The starting design was a 116-residue nanobody modelled against the copper amine oxidase-like N-terminal domain-containing protein from Caldisericota. Its three CDRs and part of its framework rested on a patch of strands and loops.

Target sequence: MLVNDKFIDTDAAPVIINSRTLVPIRFISEALGANVQWFDKDKKVLIRLKNTEVSLFIENPKAYVDGKEVTIDPQNSKVVPIIIGGRTFVPIRFISEAFGANVQWDPFLRQVTITLEG

Starting design: EVKLVESGGGLVQPGGSLRLSCAASGSISNFIAMGWYRQTPGKQRDLVADILNTGSPYYGDSVKGRFTISRDNTKNTVYLQMNSLKPEDTAVYYCYGFSSGGRRYWGQGTQVTVSS

A model of the two together, with the target as the first chain:
């Protein structure tokens, strides 16, 4: 998985669920340098980077960006944050868009490239 | 119809070993993840280990270093090698599978008892 034009060596790969790419939440913290917090009571993932805060809720198609409710994928309501075994997966396109990143998917290499714009 | 069938449970002394197997049968051929949860009476199911279709494993803290998970994608089978077993590992072990369509599947469970 490549982030900011650097390859990140990890044993957890992106997955495709309901025709959308999801990544382990640890990739988001490591790749973007974001602060990620888990709240077990609410099944909530809180992601902070620079001046932006994103709240996601497991199996919920709605999220909050800086306190404002948005739909994670308006074209596909089945796209939600999800826990698979011991890993939390989040929709990469939504996260990258919320933090102003450019997302490229290479279907041949099965590789996601995330570049922060700016 | 999809069925997950566990085998390999039983009674073992502390420090002993067991190997669990779980085979998937039926129409589904594409599990993103397969793995194991365990449950003691009156408690919720706890993750033991899982493994992605890419081969990437994950282990719960209490079993890391003692248990090894593996899978054979051609047989739709997941294995759990349990070494250095402790009385605290006593539980019903449930196989689970997670499909690309976002569905979770559970086996019926197999009892593992670690006792003198």
């Amino acid at each position: 998985m490549l982030v900011n034009d650097k390859f990140i060596d990890t044993d957890a790969a992106p997955v495709i669920i309901n025709s959308r790419t999801l990544v382990p939440i640890r990739f988001i913290s490591e790749a973007l340098g974001a602060n990620v917090q888990w709240f077990d009571k609410d099944k909530k993932v809180l992601i902070r980077l620079k001046n932006t805060e994103v709240s996601l809720f497991i199996e919920n198609p709605k999220a909050y960006v800086d306190g404002k409710e948005v739909t994670i994928d308006p074209q596909n309501s089945k796209v939600v944050p999800i826990i698979i075994g011991g890993r939390t997966f989040v929709p990469i396109r939504f996260i990258s868009e919320a933090f102003g990143a450019n997302v490229q998917w290479d279907p041949f290499l099965r590789q996601v490239t995330i570049t922060l714009e700016g | 119809e999809v069925k997950l069938v566990e085998s390999g449970g039983g009674l073992v002394q502390p420090g002993g070993s067991l190997r669990l197997s779980c085979a998937a049968s039926g129409s589904i051929s594409n599990f993103i993840a397969m793995g194991w949860y365990r449950q003691t009476p009156g408690k919720q199911r706890d993750l033991v280990a899982d493994i992605l279709n890419t081969g990437s494993p994950y282990y719960g803290d209490s079993v890391k270093g003692r248990f090894t998970i593996s899978r054979d994608n051609t047989k739709n089978t997941v294995y759990l090698q349990m070494n250095s077993l402790k009385p605290e590992d006593t539980a019903v072990y449930y196989c689970y599978g997670f499909s690309s369509g976002g569905r979770r599947y559970w086996g019926q469970g197999t009892q593992v008892t670690v006792s003198s």

All structures and outcomes here were computed, and none was checked by experiment. Numbering runs sequentially along each chain, without an antibody scheme, and residues are the binder's unless assigned to the target.

Ile32 in CDR1 and Phe98 in CDR3 covered the target's hydrophobic Val15, Ile17, Ile82 and Ile84. CDR2 surrounded target Arg87, which formed a salt bridge with Asp50. In CDR3, Arg104 paired with target Glu59, and Ser100 shared a backbone hydrogen bond with target Asn18.

For the L52D+Y96M variant, predicted binding strength shrank sharply. Leu52 had leaned on target Arg87, and Tyr96 had hydrogen-bonded to the backbone of target Gly85. No reliable pose emerged, perhaps because aspartate gave up nonpolar contact and methionine lacked the tyrosine hydroxyl.

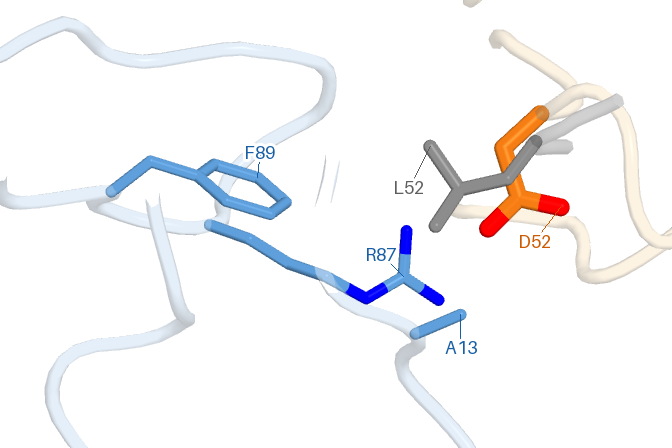
L52D near target Ala13, Arg87 and Phe89, with the old side chain gray, the new one orange and target residues blue. The close-ups each come from a single predicted structure, whose polar contacts are dashed; the text goes by what most predictions agree on, which may be fewer bonds.

L52F+S100Y greatly weakened predicted binding and left the nanobody's placement uncertain. Both swaps added aromatic bulk, which may have crowded the space beside target Arg87 or disturbed the backbone pairing with target Asn18.

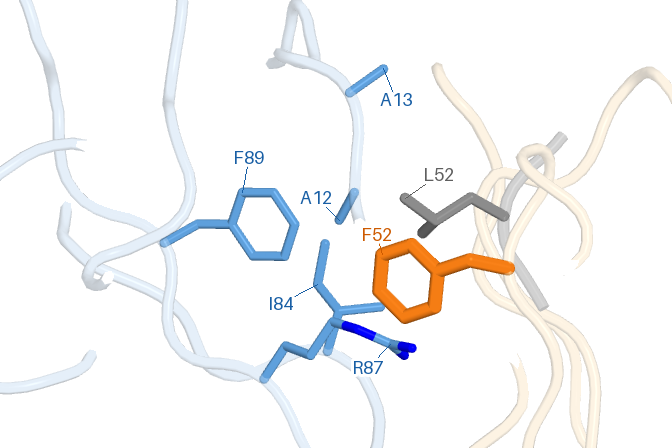
L52F beside target Ala13, Ile84, Arg87 and Phe89.

Here F98Y+G101L lowered predicted binding steeply, with no dependable pose. Phe98 had lain against three target isoleucines, an awkward setting for an added hydroxyl. Gly101 had only grazed target Asn18, but its flexibility may have helped the loop.

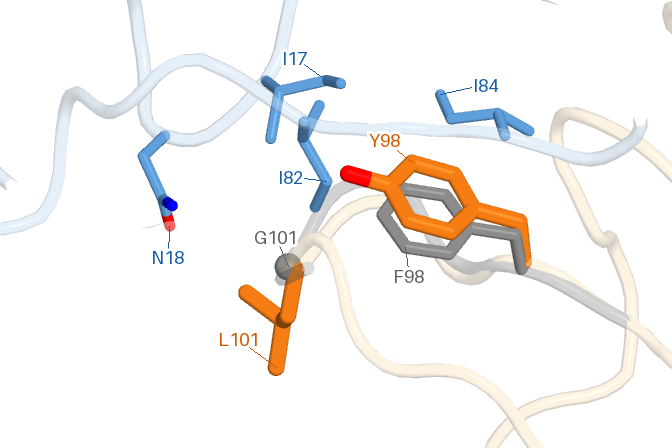
F98Y+G101L laid onto the earlier pose, with target Ile17, Asn18, Ile82 and Ile84.

In this binder, D50A+G102P severely reduced predicted binding. Alanine could not keep the salt bridge to target Arg87, and proline restricted a backbone passing close to target Ile17. Either might explain why no convincing complex formed.

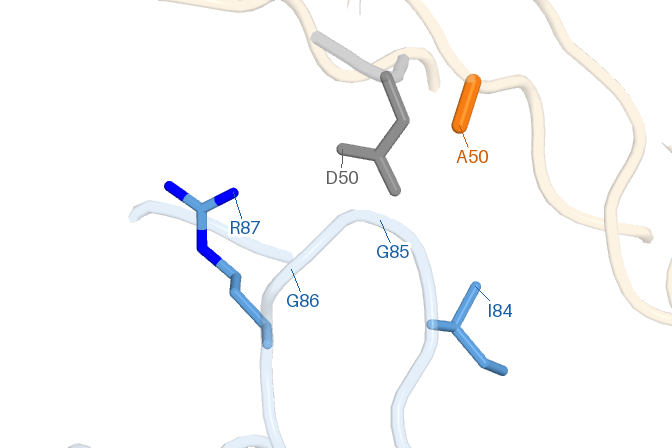
D50A near target Ile84, Gly85, Gly86 and Arg87.

Predicted binding after I32A+S100N+G101E improved greatly, making this the best design so far. Ala32 only brushed target Ile17 and gave up target Val15, which Leu52 now covered. Asn100 kept the backbone bond to target Asn18, Glu101 stayed peripheral, and Pro57 lost its backbone bond to target Arg87. A smaller residue 32 may have let CDR2 settle onto the hydrophobic patch, though no swap was tested alone.

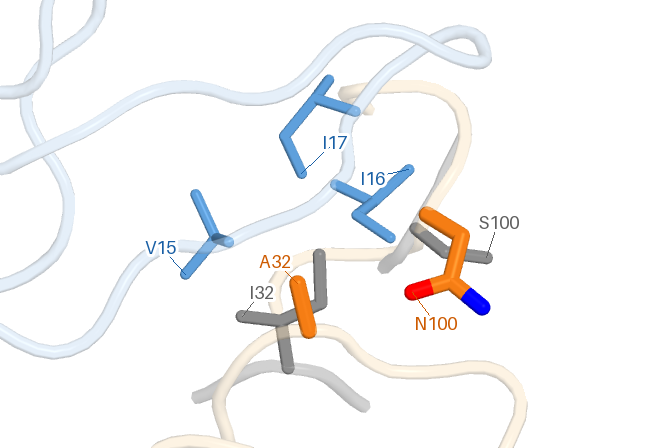
S100N and I32A with target Val15, Ile16 and Ile17.

For the A32G+L52I variant, computed binding fell far below the best design so far, and the pose became unreliable. Leu52 had nestled among target Ala13, Val15, Arg87 and Phe89. Isoleucine branches nearer the backbone and may have fitted poorly, while glycine may have loosened CDR1.

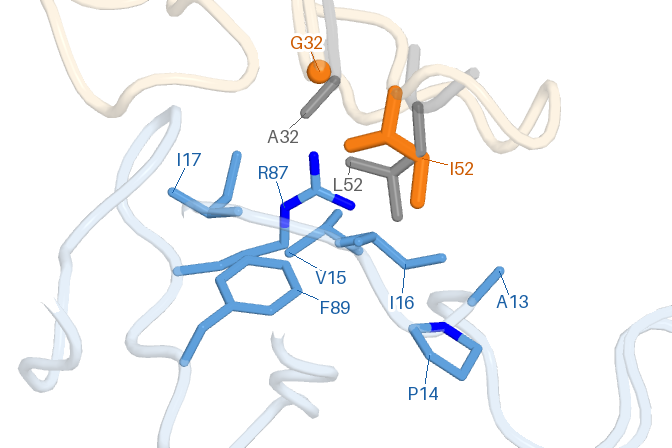
A32G+L52I with target Ala13, Val15, Ile17, Arg87 and Phe89.

F98L+G102N improved predicted binding and was carried forward. Leu98 kept target Ile17 and Ile84 but released target Ile82. Asn102 lay against target Ile17 and hydrogen-bonded to target Glu59, where glycine had offered little. Tyr37 and Asn53 gained bonds to the target backbone at Gly85 and Ile16, and Ala32 engaged target Ile17 more fully. Leu52 and Ser56 let go of target Arg87, a loss the new contacts apparently outweighed.

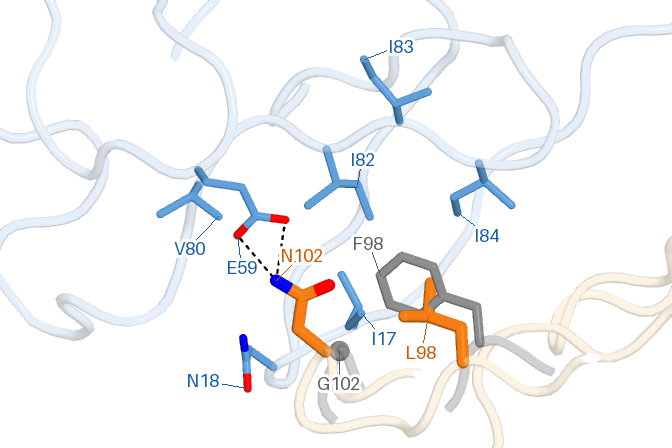
F98L+G102N with target Ile17, Glu59, Ile82 and Ile84.

Here L52V+R104Y lowered predicted binding. The shorter valine held target Val15 but no longer reached target Ala13 or Phe89. Tyr104 preserved a hydrogen bond to the backbone of target Ile83 but lacked the charge for a salt bridge to target Glu59. Asn102 also left that glutamate, bonding instead to target Asn18 and the backbone of target Lys78.

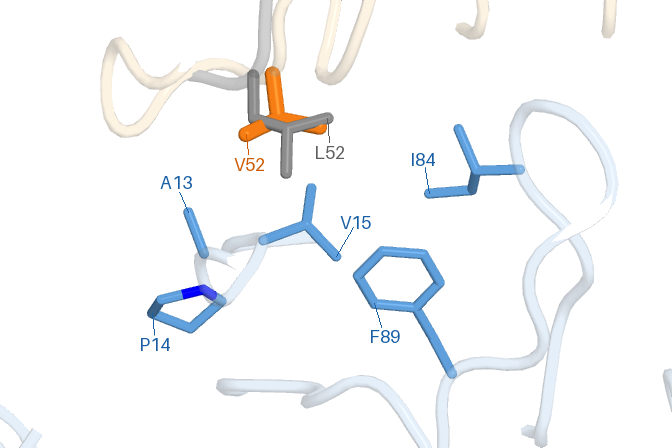
L52V among target Ala13, Val15, Ile84 and Phe89.

In this binder, T54I+L98G sharply reduced predicted binding, leaving no trustworthy pose. Thr54 had touched target Pro14 and hydrogen-bonded to its backbone, a bond isoleucine's side chain cannot make. Glycine removed the side chain that had covered target Ile17 and Ile84.

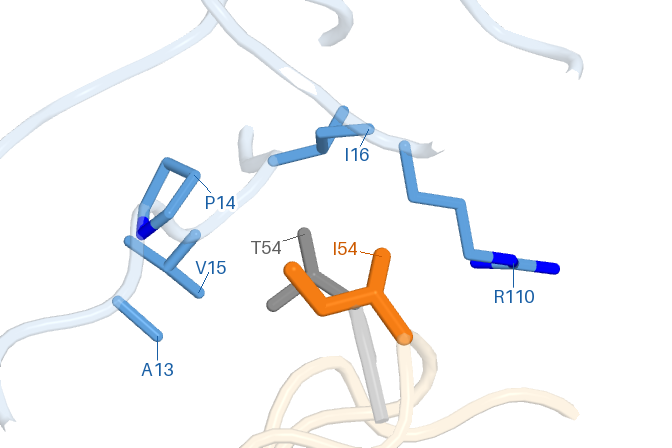
T54I laid onto the earlier pose, near target Pro14, Val15, Ile16 and Arg110.

Modelled binding after A32P+A33P deteriorated badly. The prolines added contact with target Val15 and Ile84, but Leu52 lost target Phe89, and Asn53 and Thr54 lost their bonds to the target backbone. A stiffened CDR1 may have displaced CDR2, costing more than the added contact supplied.

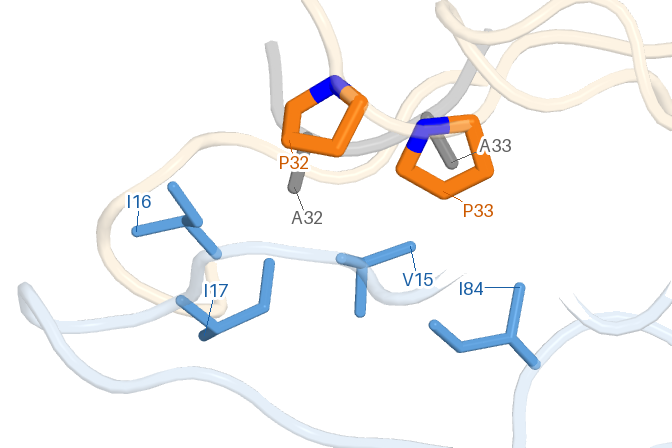
A32P+A33P with target Val15, Ile16, Ile17 and Ile84.

For the L98F+N100S+N102G variant, which restored three starting residues, predicted binding strength shrank. Phe98 regained target Ile82, and Leu52 and Ser56 returned to target Arg87. However, Gly102 could not bond to target Glu59, and Tyr37 and Asn53 lost their bonds to the target backbone. This largely undid the contact changes seen with F98L+G102N, supporting that pair's value.

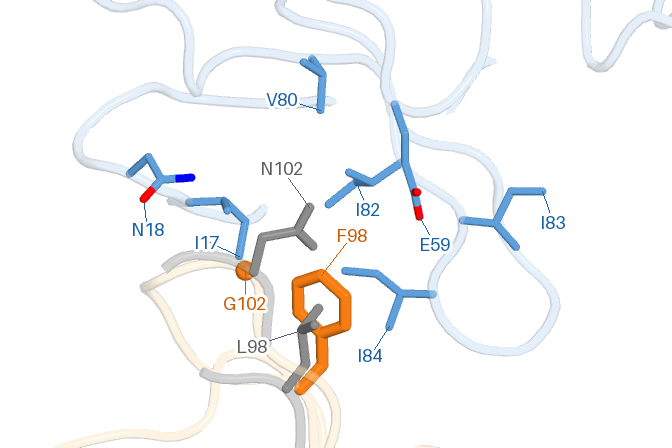
L98F and N102G with target Ile17, Glu59, Ile82 and Ile84.

A32Y+Y58S+E101D greatly weakened predicted binding, and the nanobody could not be placed with confidence. Tyrosine was possibly too large for alanine's spot against target Ile17, while serine removed the ring that had rested on target Arg87. Glu101 had made only glancing contact.

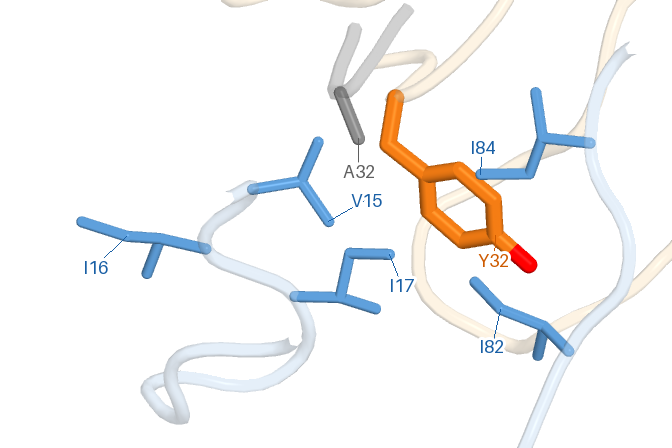
A32Y near target Val15, Ile17, Ile82 and Ile84.

Here N100L+N102K+R104M lowered predicted binding by a wide margin. Leu100 kept the backbone bond to target Asn18, and Lys102 formed a salt bridge with target Glu59 while lying along target Ile17 and Ile82. Met104 made no lasting contact, which suggested that moving the positive charge could not replace arginine's hold on both target Glu59 and the target backbone at Ile83.

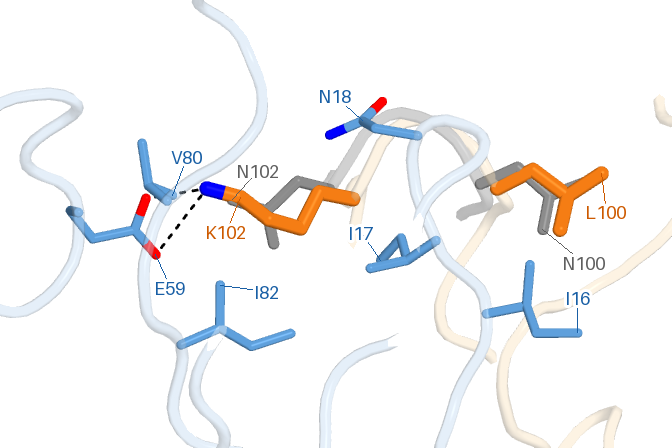
N102K and N100L with target Ile17, Asn18, Glu59 and Ile82.

In this binder, N53L+E101S did not appreciably alter predicted binding and was not kept. Leu53 lost hold of target Ile16, Ser101 remained peripheral, and Tyr37 and Thr54 lost bonds to the target backbone. New contacts may have compensated, including a bond from Asp50 to the backbone of target Gly85 and Leu52's return to target Arg87.

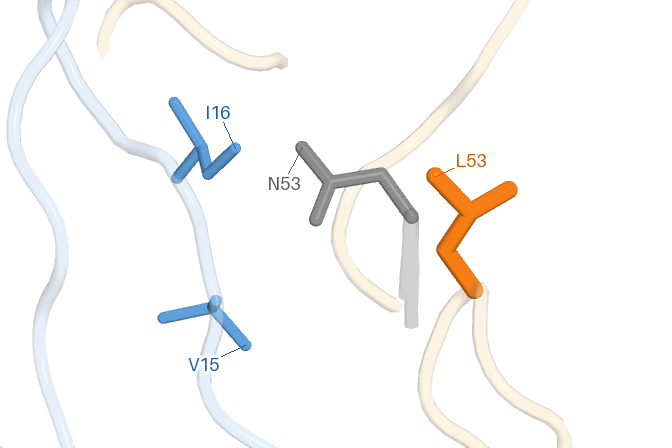
N53L beside target Val15 and Ile16.

Predicted binding after L52E+Y58L deteriorated severely, with no credible pose. Glutamate brought a charge to where leucine had met the nonpolar target Ala13, Val15 and Phe89. Leu58 also lacked the flat ring that had lain against target Arg87.

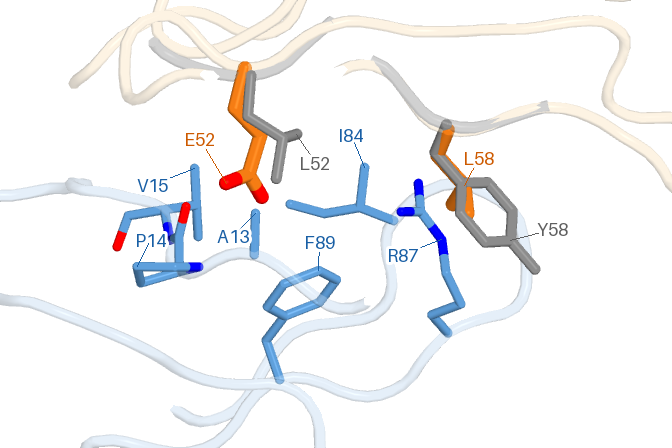
L52E+Y58L laid onto the earlier pose, with target Ala13, Val15, Arg87 and Phe89.

For the S56G+P57A variant, predicted binding strength grew, and both swaps were kept. Before and after, residue 56 only skimmed target Ala13 and residue 57 had no stable contact, so their own contacts did not explain the gain. Thr54 newly reached target Val15, perhaps because CDR2 had become more flexible.

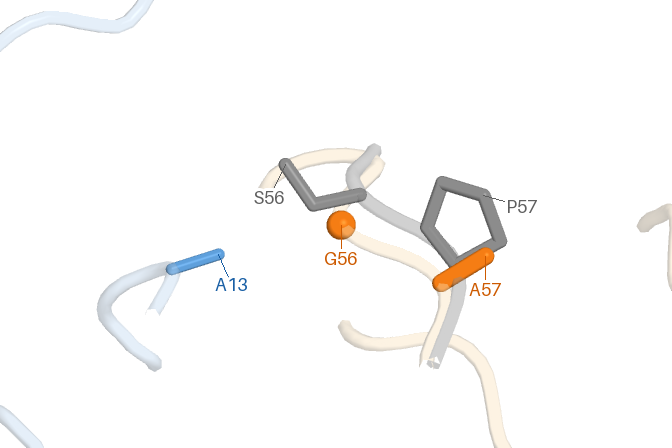
S56G+P57A near target Ala13.

That variant was the best overall. It carried I32A+S56G+P57A+F98L+S100N+G101E+G102N, had a confidently modelled interface, and was predicted to bind far better than the start.

Final design: EVKLVESGGGLVQPGGSLRLSCAASGSISNFAAMGWYRQTPGKQRDLVADILNTGGAYYGDSVKGRFTISRDNTKNTVYLQMNSLKPEDTAVYYCYGLSNENRRYWGQGTQVTVSS

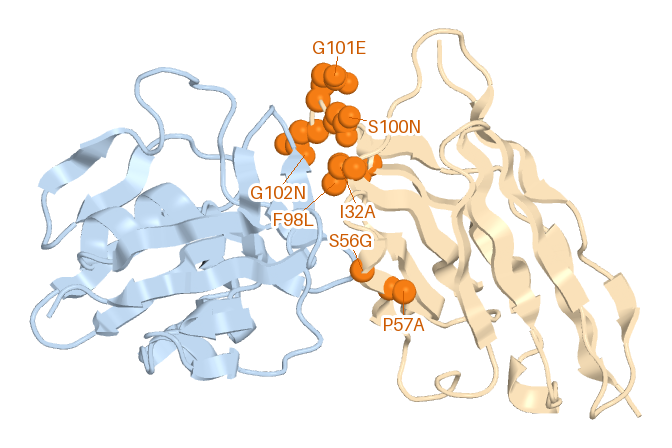
The final complex, with the target pale blue, the binder pale orange and side chains that differ from the start as orange spheres.

Because swaps always came in groups, preferences at single positions remained inferences. The predictions favored modest nonpolar side chains over the target's hydrophobic patch: Ala32 and Leu98 around target Ile17 and Ile84, and Leu52 against target Ala13, Val15 and Phe89. Around that core they favored hydrogen bonds to the target backbone from Tyr37, Thr54, Arg104 and the main chain of residue 100, with Asn53 more dispensable. Target Arg87 suited acidic Asp50 and aromatic Tyr58, target Glu59 suited a hydrogen-bond donor such as Asn102, and small residues suited binder positions 56 and 57. The predictions disfavored every variant that replaced Leu52 or Arg104, removed the charge at 50, put glycine or tyrosine at 32 or 98, or introduced prolines into CDR1 or CDR3.